Minibinder variants against a bacterial YbgC/FadM family acyl-CoA thioesterase

Target sequence: MHVYAVRIYYEDTDHSGVVYHANYLKYFERAREHLLGPDELVRLLKDQGVGFVVYKASLTFRAGATFGDVVEIRTDPRLVSDYRVAFTQNAHRQSDGELLVEGELDLVCVDANKQLVKLPASVTGQL

Starting binder sequence: SEEELEEKAIKFVVRLKAKVEEYFGNAIVLVFVNEKNELEVEVASDKGRAYLKFTIDKDFNLSKLKKLAPSSEEIAEKLLEIVLEVLEEVKQ

Predicted starting complex, target first:
């Protein structure tokens, strides 16, 4: 299990005072990048033109995070096939441990022409 | 087959996201398949938001379209236009 922390600022929230739901996908993406290694992801893009795209996502919003909260993104990867990697990603408030968002995400890789390609060996080797 | 259908669905999601991002540029763009196998498409920009949810069948025909709040009518109409364009592209 990998842990990545995000501090919530005003810009993260909407008019209701809680984090806008779409921002969790950005936090989840940063957590995945930290887990896989930012330098490796840069190398994949530079050398092969390869990037990740979310194909499937299931998010359940249990509670909201507010300005000043620290949100922990807890991430567990699982290799599904040669083309698809799954991530279980859950968001917890650091101060009280409250589960805020549950996520299951499937990612695929595409090349510079946005065509589906196999997961790179450097990625599958980490899993 | 099942593998061919899944590959087409993945291609649809990938292509739709790319085309929406191209059109809406500096907006937040989300395109994915949810746990019920519905397509969710959301755009959030300074000029407004749109959030569409729909299903596609095995022949890539759109059904059960819902426009979810909050949605700008203008942005939602353009977004749907892009969705339909990509559906035709993937069918070929």
């Amino acid at each position: 299990m990998h842990v990545y922390a995000v501090r919530i600022y005003y810009e993260d929230t909407d008019h209701s005072g809680v984090v806008y739901h779409a921002n969790y996908l950005k936090y989840f993406e940063r957590a995945r990048e930290h887990l896989l290694g930012p330098d490796e992801l840069v190398r994949l893009l530079k050398d092969q033109g390869v990037g990740f795209v979310v194909y499937k996502a299931s998010l359940t919003f249990r509670a909201g995070a507010t300005f000043g909260d620290v949100v922990e993104i807890r991430t567990d990867p699982r290799l599904v096939s040669d083309y698809r990697v799954a991530f279980t990603q859950n968001a917890h408030r650091q101060s009280d441990g409250e589960l805020l968002v549950e996520g299951e995400l499937d990612l695929v890789c595409v090349d510079a022409n946005k065509q589906l390609v196999k997961l790179p060996a450097s990625v599958t080797g980490q899993l | 087959s099942e593998e061919e259908l899944e590959e087409k669905a993945i291609k649809f999601v990938v292509r739709l996201k790319a085309k929406v991002e191209e059109y809406f540029g500096n907006a937040i763009v989300l395109v994915f398949v949810n746990e019920k196998n519905e397509l969710e498409v959301e755009v959030a920009s300074d000029k407004g938001r749109a959030y569409l949810k729909f299903t596609i069948d095995k022949d890539f025909n759109l059904s059960k379209l819902k426009k979810l709040a909050p949605s700008s009518e203008e942005i939602a109409e353009k977004l749907l236009e892009i969705v339909l364009e990509v559906l035709e592209e993937v069918k070929q």

Every structure and every effect on binding described here is a computational prediction, not a measurement.

1. How is the binder mutation E35->H predicted to change binding? Result: It erodes predicted binding. E35 lies in a binder loop, where it rests against target S58 and hydrogen-bonds to it. The histidine variant cannot be placed reliably on the target, so loss of that bond is only a possible cause. The starting design remains the parent, the best design so far and the basis for the next round.

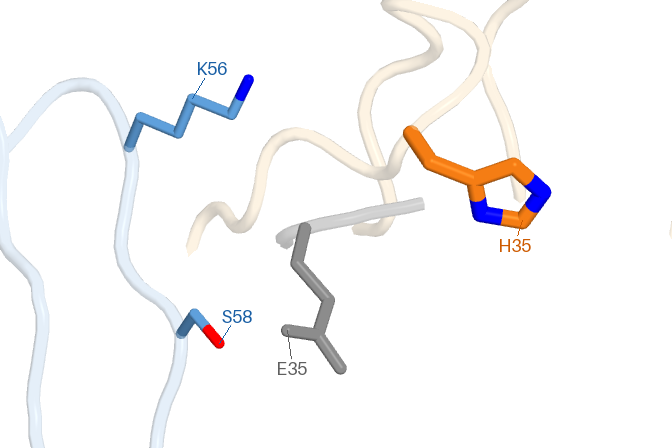
E35->H laid onto the parent's pose, with the old side chain in gray, the new one in orange and target K56 and S58 in blue. Here and below, any dashes link polar atoms that lie close in one sampled model; some don't hold up in repeat predictions, and the text doesn't count them.

2. Is E7->I bad news for predicted binding? Result: No, it is good news. In the binder's first helix, E7 has no stable target contact, whereas isoleucine grazes target L116. The contact with target K114 also passes from binder V14 to A18. A nonpolar side chain probably suits the neighboring leucine better than a charged one does. E7->I is carried forward.

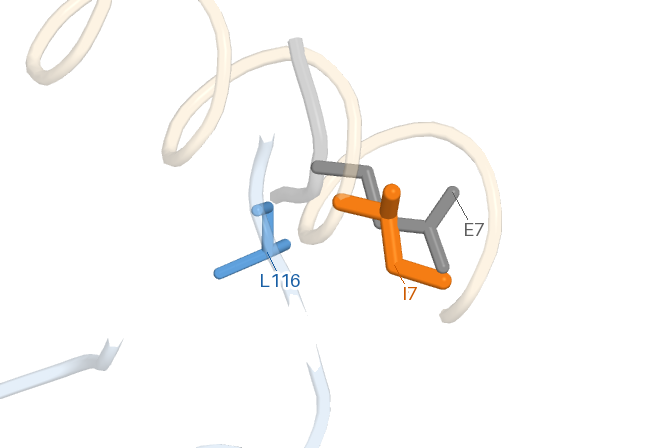
E7->I, shown with target L116.

3. Does V13->F weaken or strengthen modelled binding? Result: It weakens it. Both side chains sit against target Y55 from the first helix, but with phenylalanine the binder shifts. It gains contacts with target Y83, K114 and Q115, while binder L30 leaves target L25, binder F32 leaves target A57, and binder V33 loses its backbone hydrogen bond to target Y55. The larger ring may lever the binder's first strand out of position. V13 stays.

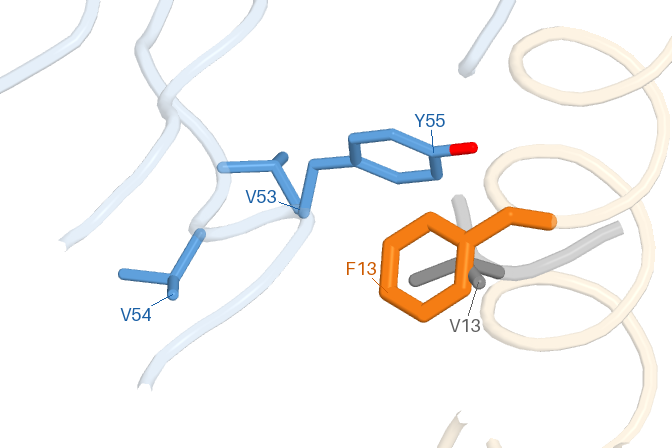
V13->F, shown with target V53, V54 and Y55.

4. Compared with the parent, does the R15->H version have better predicted binding? Result: No, it declines sharply. R15, in the first helix, only brushes target N113, K114 and Q115, and the variant has no dependable docked structure. Histidine may be too short to reach this target loop, though such light contacts do not explain so large a drop. The parent keeps R15.

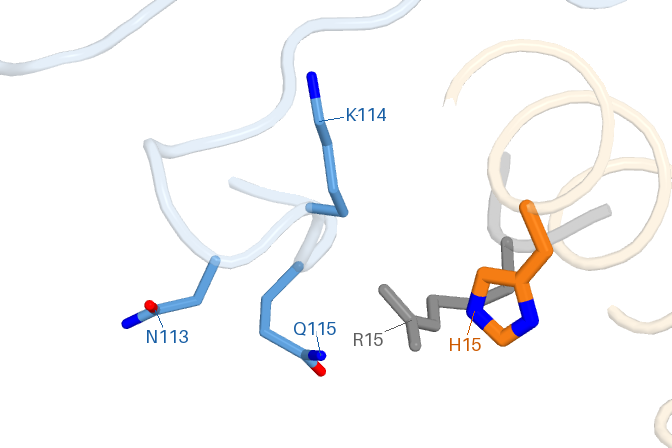
R15->H beside target N113, K114 and Q115.

5. Should F32->W be a priority when choosing binders to make? Result: No, expected binding falls. F32, on the binder's first strand, lies against target A57. With tryptophan the binder's placement becomes uncertain. One reading is that the larger ring system is hard to accommodate where binder and target strands meet. The mutation is dropped.

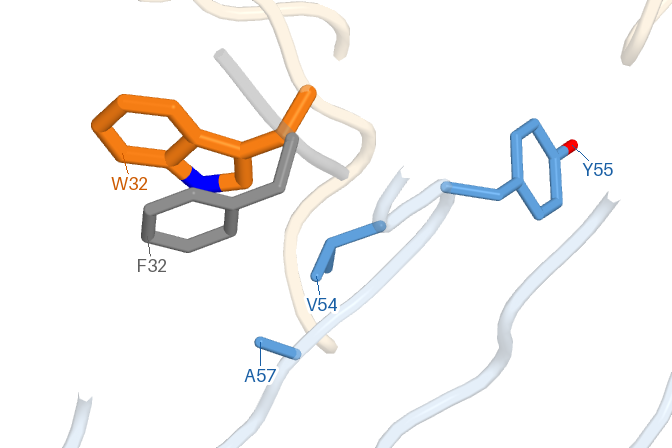
F32->W with target V54, Y55 and A57.

6. What does N34->E do to computed binding? Result: It erodes it. N34, on the first strand, lightly touches target K56 and A57, while glutamate finds no lasting partner. The binder moves, losing contacts with target L25 and A57 and the backbone bond from its V33 to target Y55. New contacts form with target Y83 and K114, but binder E3 also ends up near the like-charged target D82. Disturbed strand pairing plausibly outweighs the gains, and N34 stays.

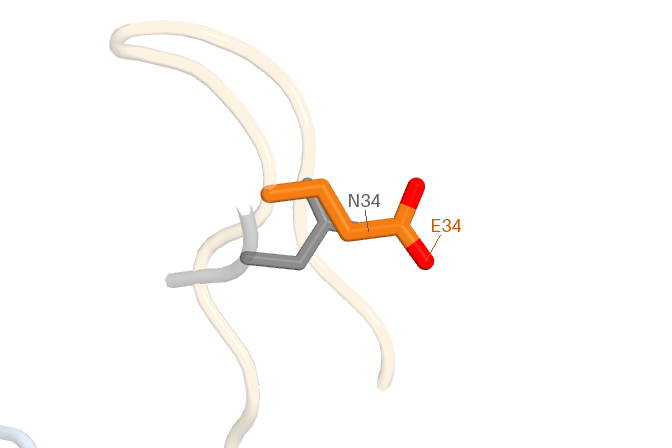
N34->E, with the parent laid onto the variant's pose.

7. Is L30->F bad news for modelled binding? Result: Yes, very bad news. L30, on the first strand, makes a hydrophobic contact with L25 in a target helix. Phenylalanine is also hydrophobic, yet it yields no trustworthy arrangement of the complex. This suggests that size and shape matter here as well as nonpolar character. L30 is retained.

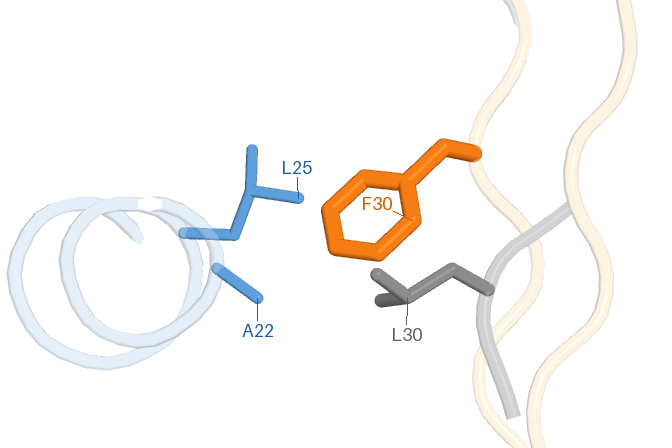
L30->F laid onto the parent's pose, with target A22 and L25.

8. Does I7->Y weaken or strengthen predicted binding? Result: It weakens it greatly. The parent's I7 just reaches target L116, and the tyrosine variant has no well-defined position on the target. Since isoleucine outranks both glutamate and tyrosine, this helix position seems to prefer a nonpolar side chain of moderate size. I7 stays.

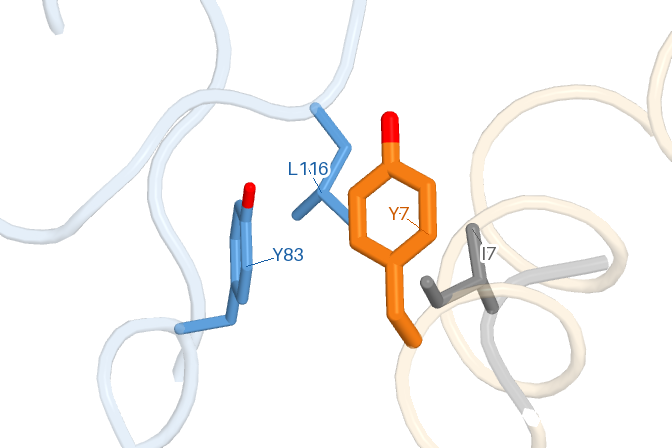
I7->Y beside target Y83 and L116.

9. Does the A18->G version improve on the parent's computed binding? Result: No, it declines steeply. The methyl group of binder A18 rests against target K114. Glycine removes that group and tends to destabilize helices, so it could cost both a contact and some rigidity in the first helix. The variant's placement is too uncertain to separate these explanations. A18 is kept.

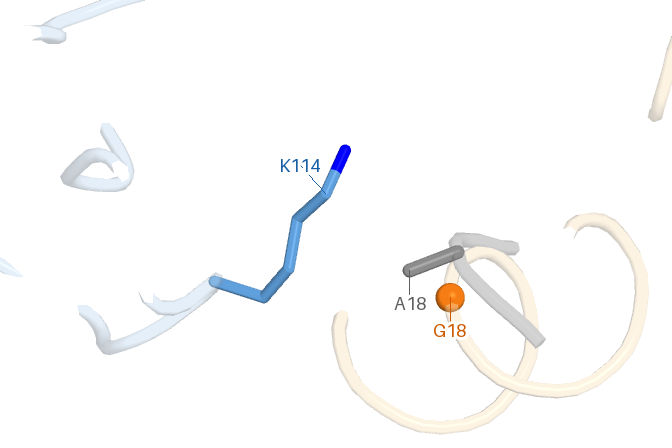
A18->G, shown with target K114.

10. Should A9->K be a priority when choosing binders to make? Result: Yes, predicted binding rises. A9, in the first helix, hardly reaches target Y55, whereas lysine lies against it. Binder E6 also gains packing and a hydrogen bond with that tyrosine. The hydrocarbon stretch of lysine probably covers aromatic surface that alanine leaves exposed. A9->K joins E7->I in the parent.

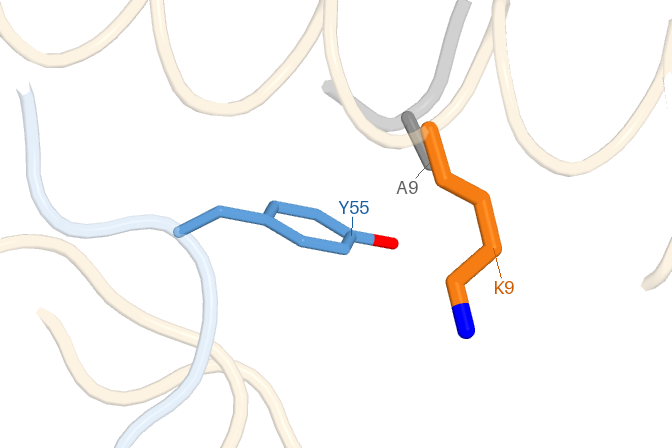
A9->K next to target Y55.

11. How does E6->K change modelled binding? Result: It erodes it severely. From the first helix, E6 forms a salt bridge with target R84, hydrogen-bonds to target Y55 and presses against both. Lysine gives up these interactions and puts a positive charge near the arginine. Exchanging attraction for repulsion is the likely cost, and a new contact between binder I10 and target R84 does not make up for it. E6 stays.

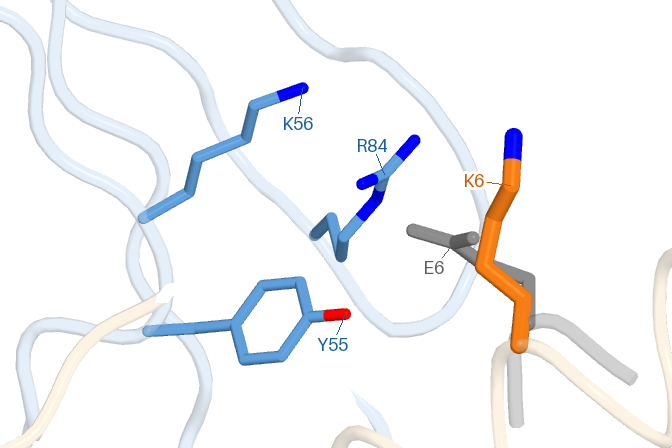
E6->K with target Y55, K56 and R84.

12. Is R15->Q bad news for predicted binding? Result: Yes, it is bad news. In this parent, R15 skims target Q115, while glutamine skims both target K114 and Q115. Binder V14 also gains a contact with target V53, and binder R49 a hydrogen bond to target Y20, so the contacts do not account for the decline. Arginine's length or charge may matter, as histidine also fares worse. R15 is retained.

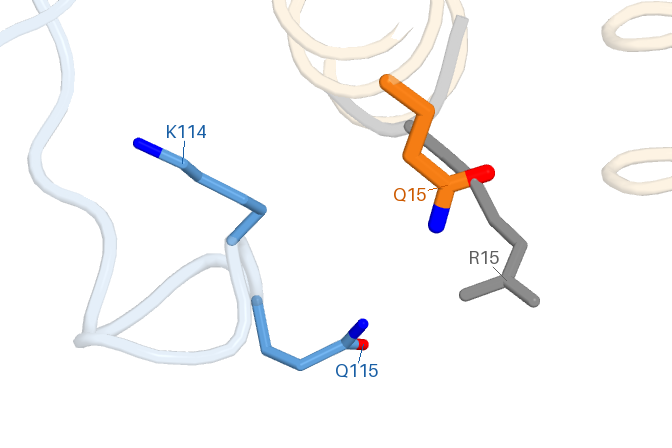
R15->Q beside target K114 and Q115.

13. Does I10->M weaken or strengthen computed binding? Result: It strengthens it greatly. I10, in the first helix, sits among target Y55, V108 and L116. Methionine keeps these contacts and extends to target Y83 and R84. Binder V14 also settles against target V53 and L116, and binder R15 hydrogen-bonds to the backbone of target N113. The longer, unbranched side chain appears to fill this largely hydrophobic patch better and help seat the helix. I10->M is carried forward.

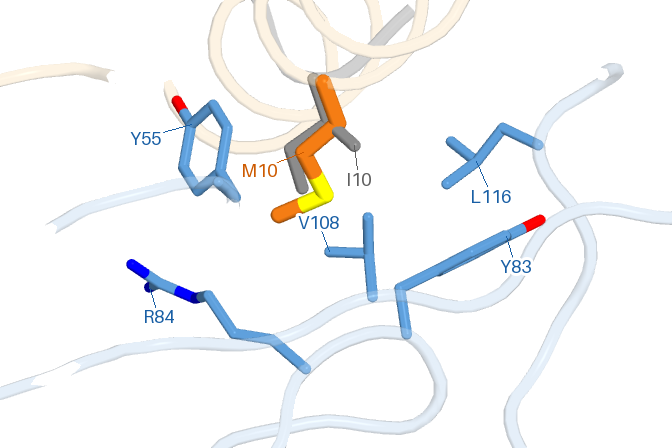
I10->M among target Y55, Y83, R84, V108 and L116.

14. Compared with the parent, does the K9->Q version have better predicted binding? Result: No, the two are about on a par. Glutamine lies against target Y55 as lysine does and adds a hydrogen bond to it, with no clear benefit. Taken with the alanine comparison, this suggests that reaching the tyrosine matters more than carrying a positive charge. The parent keeps K9.

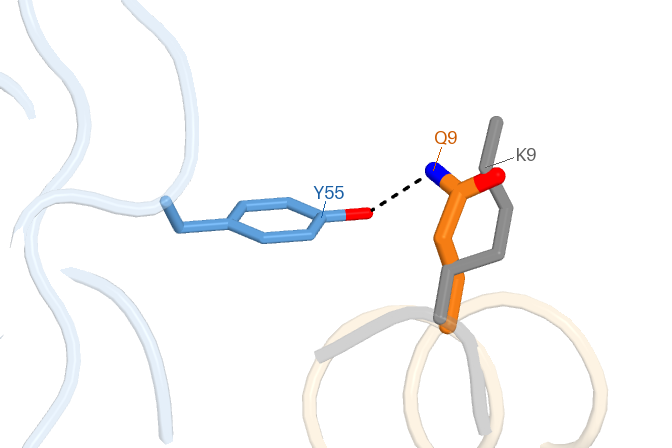
K9->Q next to target Y55.

15. Should M10->K be a priority when choosing binders to make? Result: No, expected binding falls sharply. Binder M10 nestles among target Y55, Y83, R84, V108 and L116, and the lysine variant cannot be docked with any certainty. Lysine is similarly long and flexible, so the likely problem is its charge, which would sit among nonpolar groups and near an arginine. M10 stays.

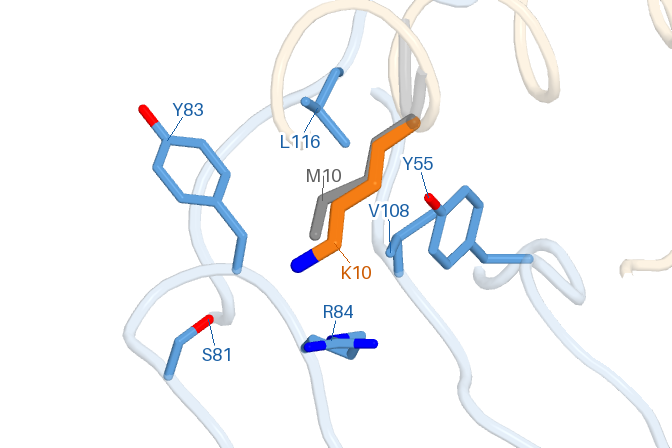
M10->K laid onto the parent's pose, with target Y55, S81, Y83, R84, V108 and L116.

16. What does E6->L do to predicted binding? Result: It erodes it badly. Leucine can form neither the glutamate's salt bridge with target R84 nor its hydrogen bond to target Y55, and no reliable complex emerges. Since a neutral replacement and a positive one both fare much worse, the polar interactions of binder E6 appear valuable in themselves, beyond simply avoiding repulsion. E6 is kept.

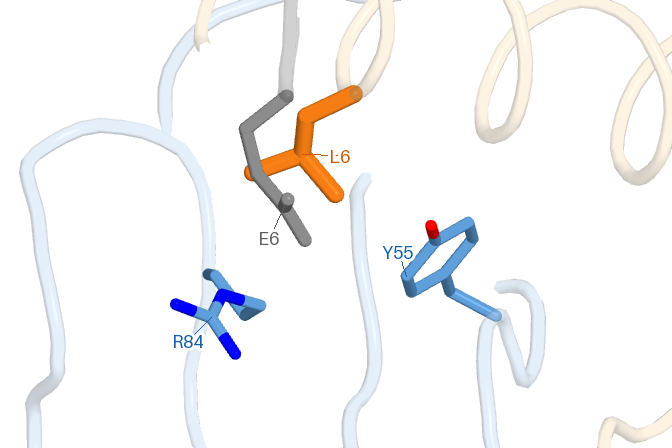
E6->L with target Y55 and R84.

17. Is V31->E bad news for computed binding? Result: Yes, very bad news. V31, on the first strand, makes a glancing contact with target V54 that glutamate does not maintain. Binder K17 gains a hydrogen bond to that valine's backbone, but binder E6 loses its hold on target Y55, and binder V33 loses its backbone bond to the same tyrosine. A charge here may unsettle the strand pairing and the helix beside it. The mutation is dropped.

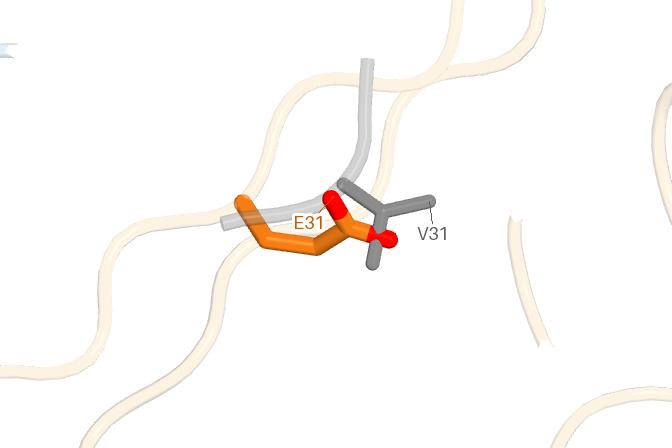
V31->E, with the parent laid onto the variant's pose.

18. Does F32->Q weaken or strengthen modelled binding? Result: Neither, it holds roughly steady. Phenylalanine's packing against target A57 gives way to light contacts with target V54, Y55 and A57. An aromatic ring therefore seems dispensable at this strand position, and the earlier tryptophan result may reflect excess bulk. The parent keeps F32.

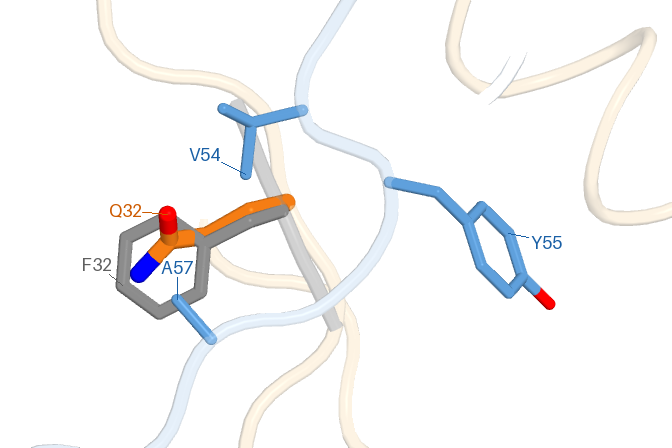
F32->Q with target V54, Y55 and A57.

19. Does the V13->I version improve on the parent's predicted binding? Result: No, it declines. Valine and isoleucine both lean on target Y55, so the contacts alone do not explain the difference. Because phenylalanine also ranks below valine, space between the binder's helix and this tyrosine is probably limited. V13 stays.

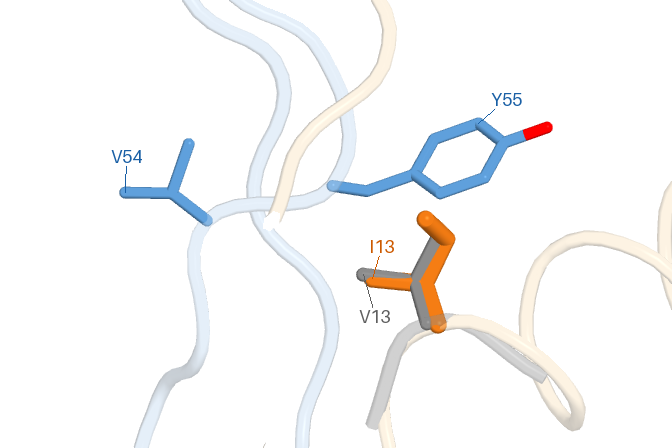
V13->I beside target V54 and Y55.

The best design overall is E7->I/A9->K/I10->M, the parent since round 13. Its predicted binding is far better than the starting design's, and its interface is modelled with confidence.

Final binder sequence: SEEELEIKKMKFVVRLKAKVEEYFGNAIVLVFVNEKNELEVEVASDKGRAYLKFTIDKDFNLSKLKKLAPSSEEIAEKLLEIVLEVLEEVKQ

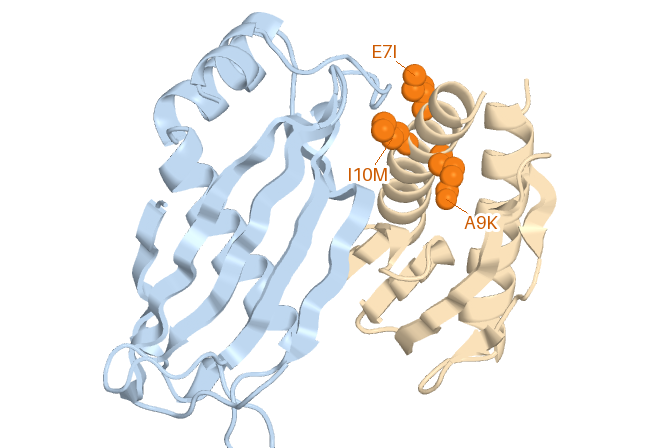
The whole final complex, with the target in pale blue, the binder in pale orange and the side chains of E7->I/A9->K/I10->M as orange spheres.

The predictions favor a binder whose helix covers target Y55 and the neighboring patch of Y83, R84, V108 and L116. Binder position 10 does best with methionine, which is long, flexible and uncharged. Position 6 favors glutamate, which links target R84 and Y55. Position 9 wants enough length to reach target Y55, and lysine and glutamine serve about equally. Among the residues tried elsewhere on the helix, the preferences are isoleucine at 7, valine at 13, arginine at 15 for the backbone of target N113 and K114, and alanine at 18.

The predictions also favor a binder strand paired with the target's, through backbone hydrogen bonds from binder V33 to target Y55 and A57. Around it, the binder does best keeping aliphatic L30 and V31 and polar N34 and E35, while position 32 accepts phenylalanine or glutamine. The binder changes to avoid are added bulk at 7, 13, 30 or 32, a positive charge at 6 or 10, leucine at 6, glutamate at 31 or 34, shorter side chains at 15, and glycine at 18.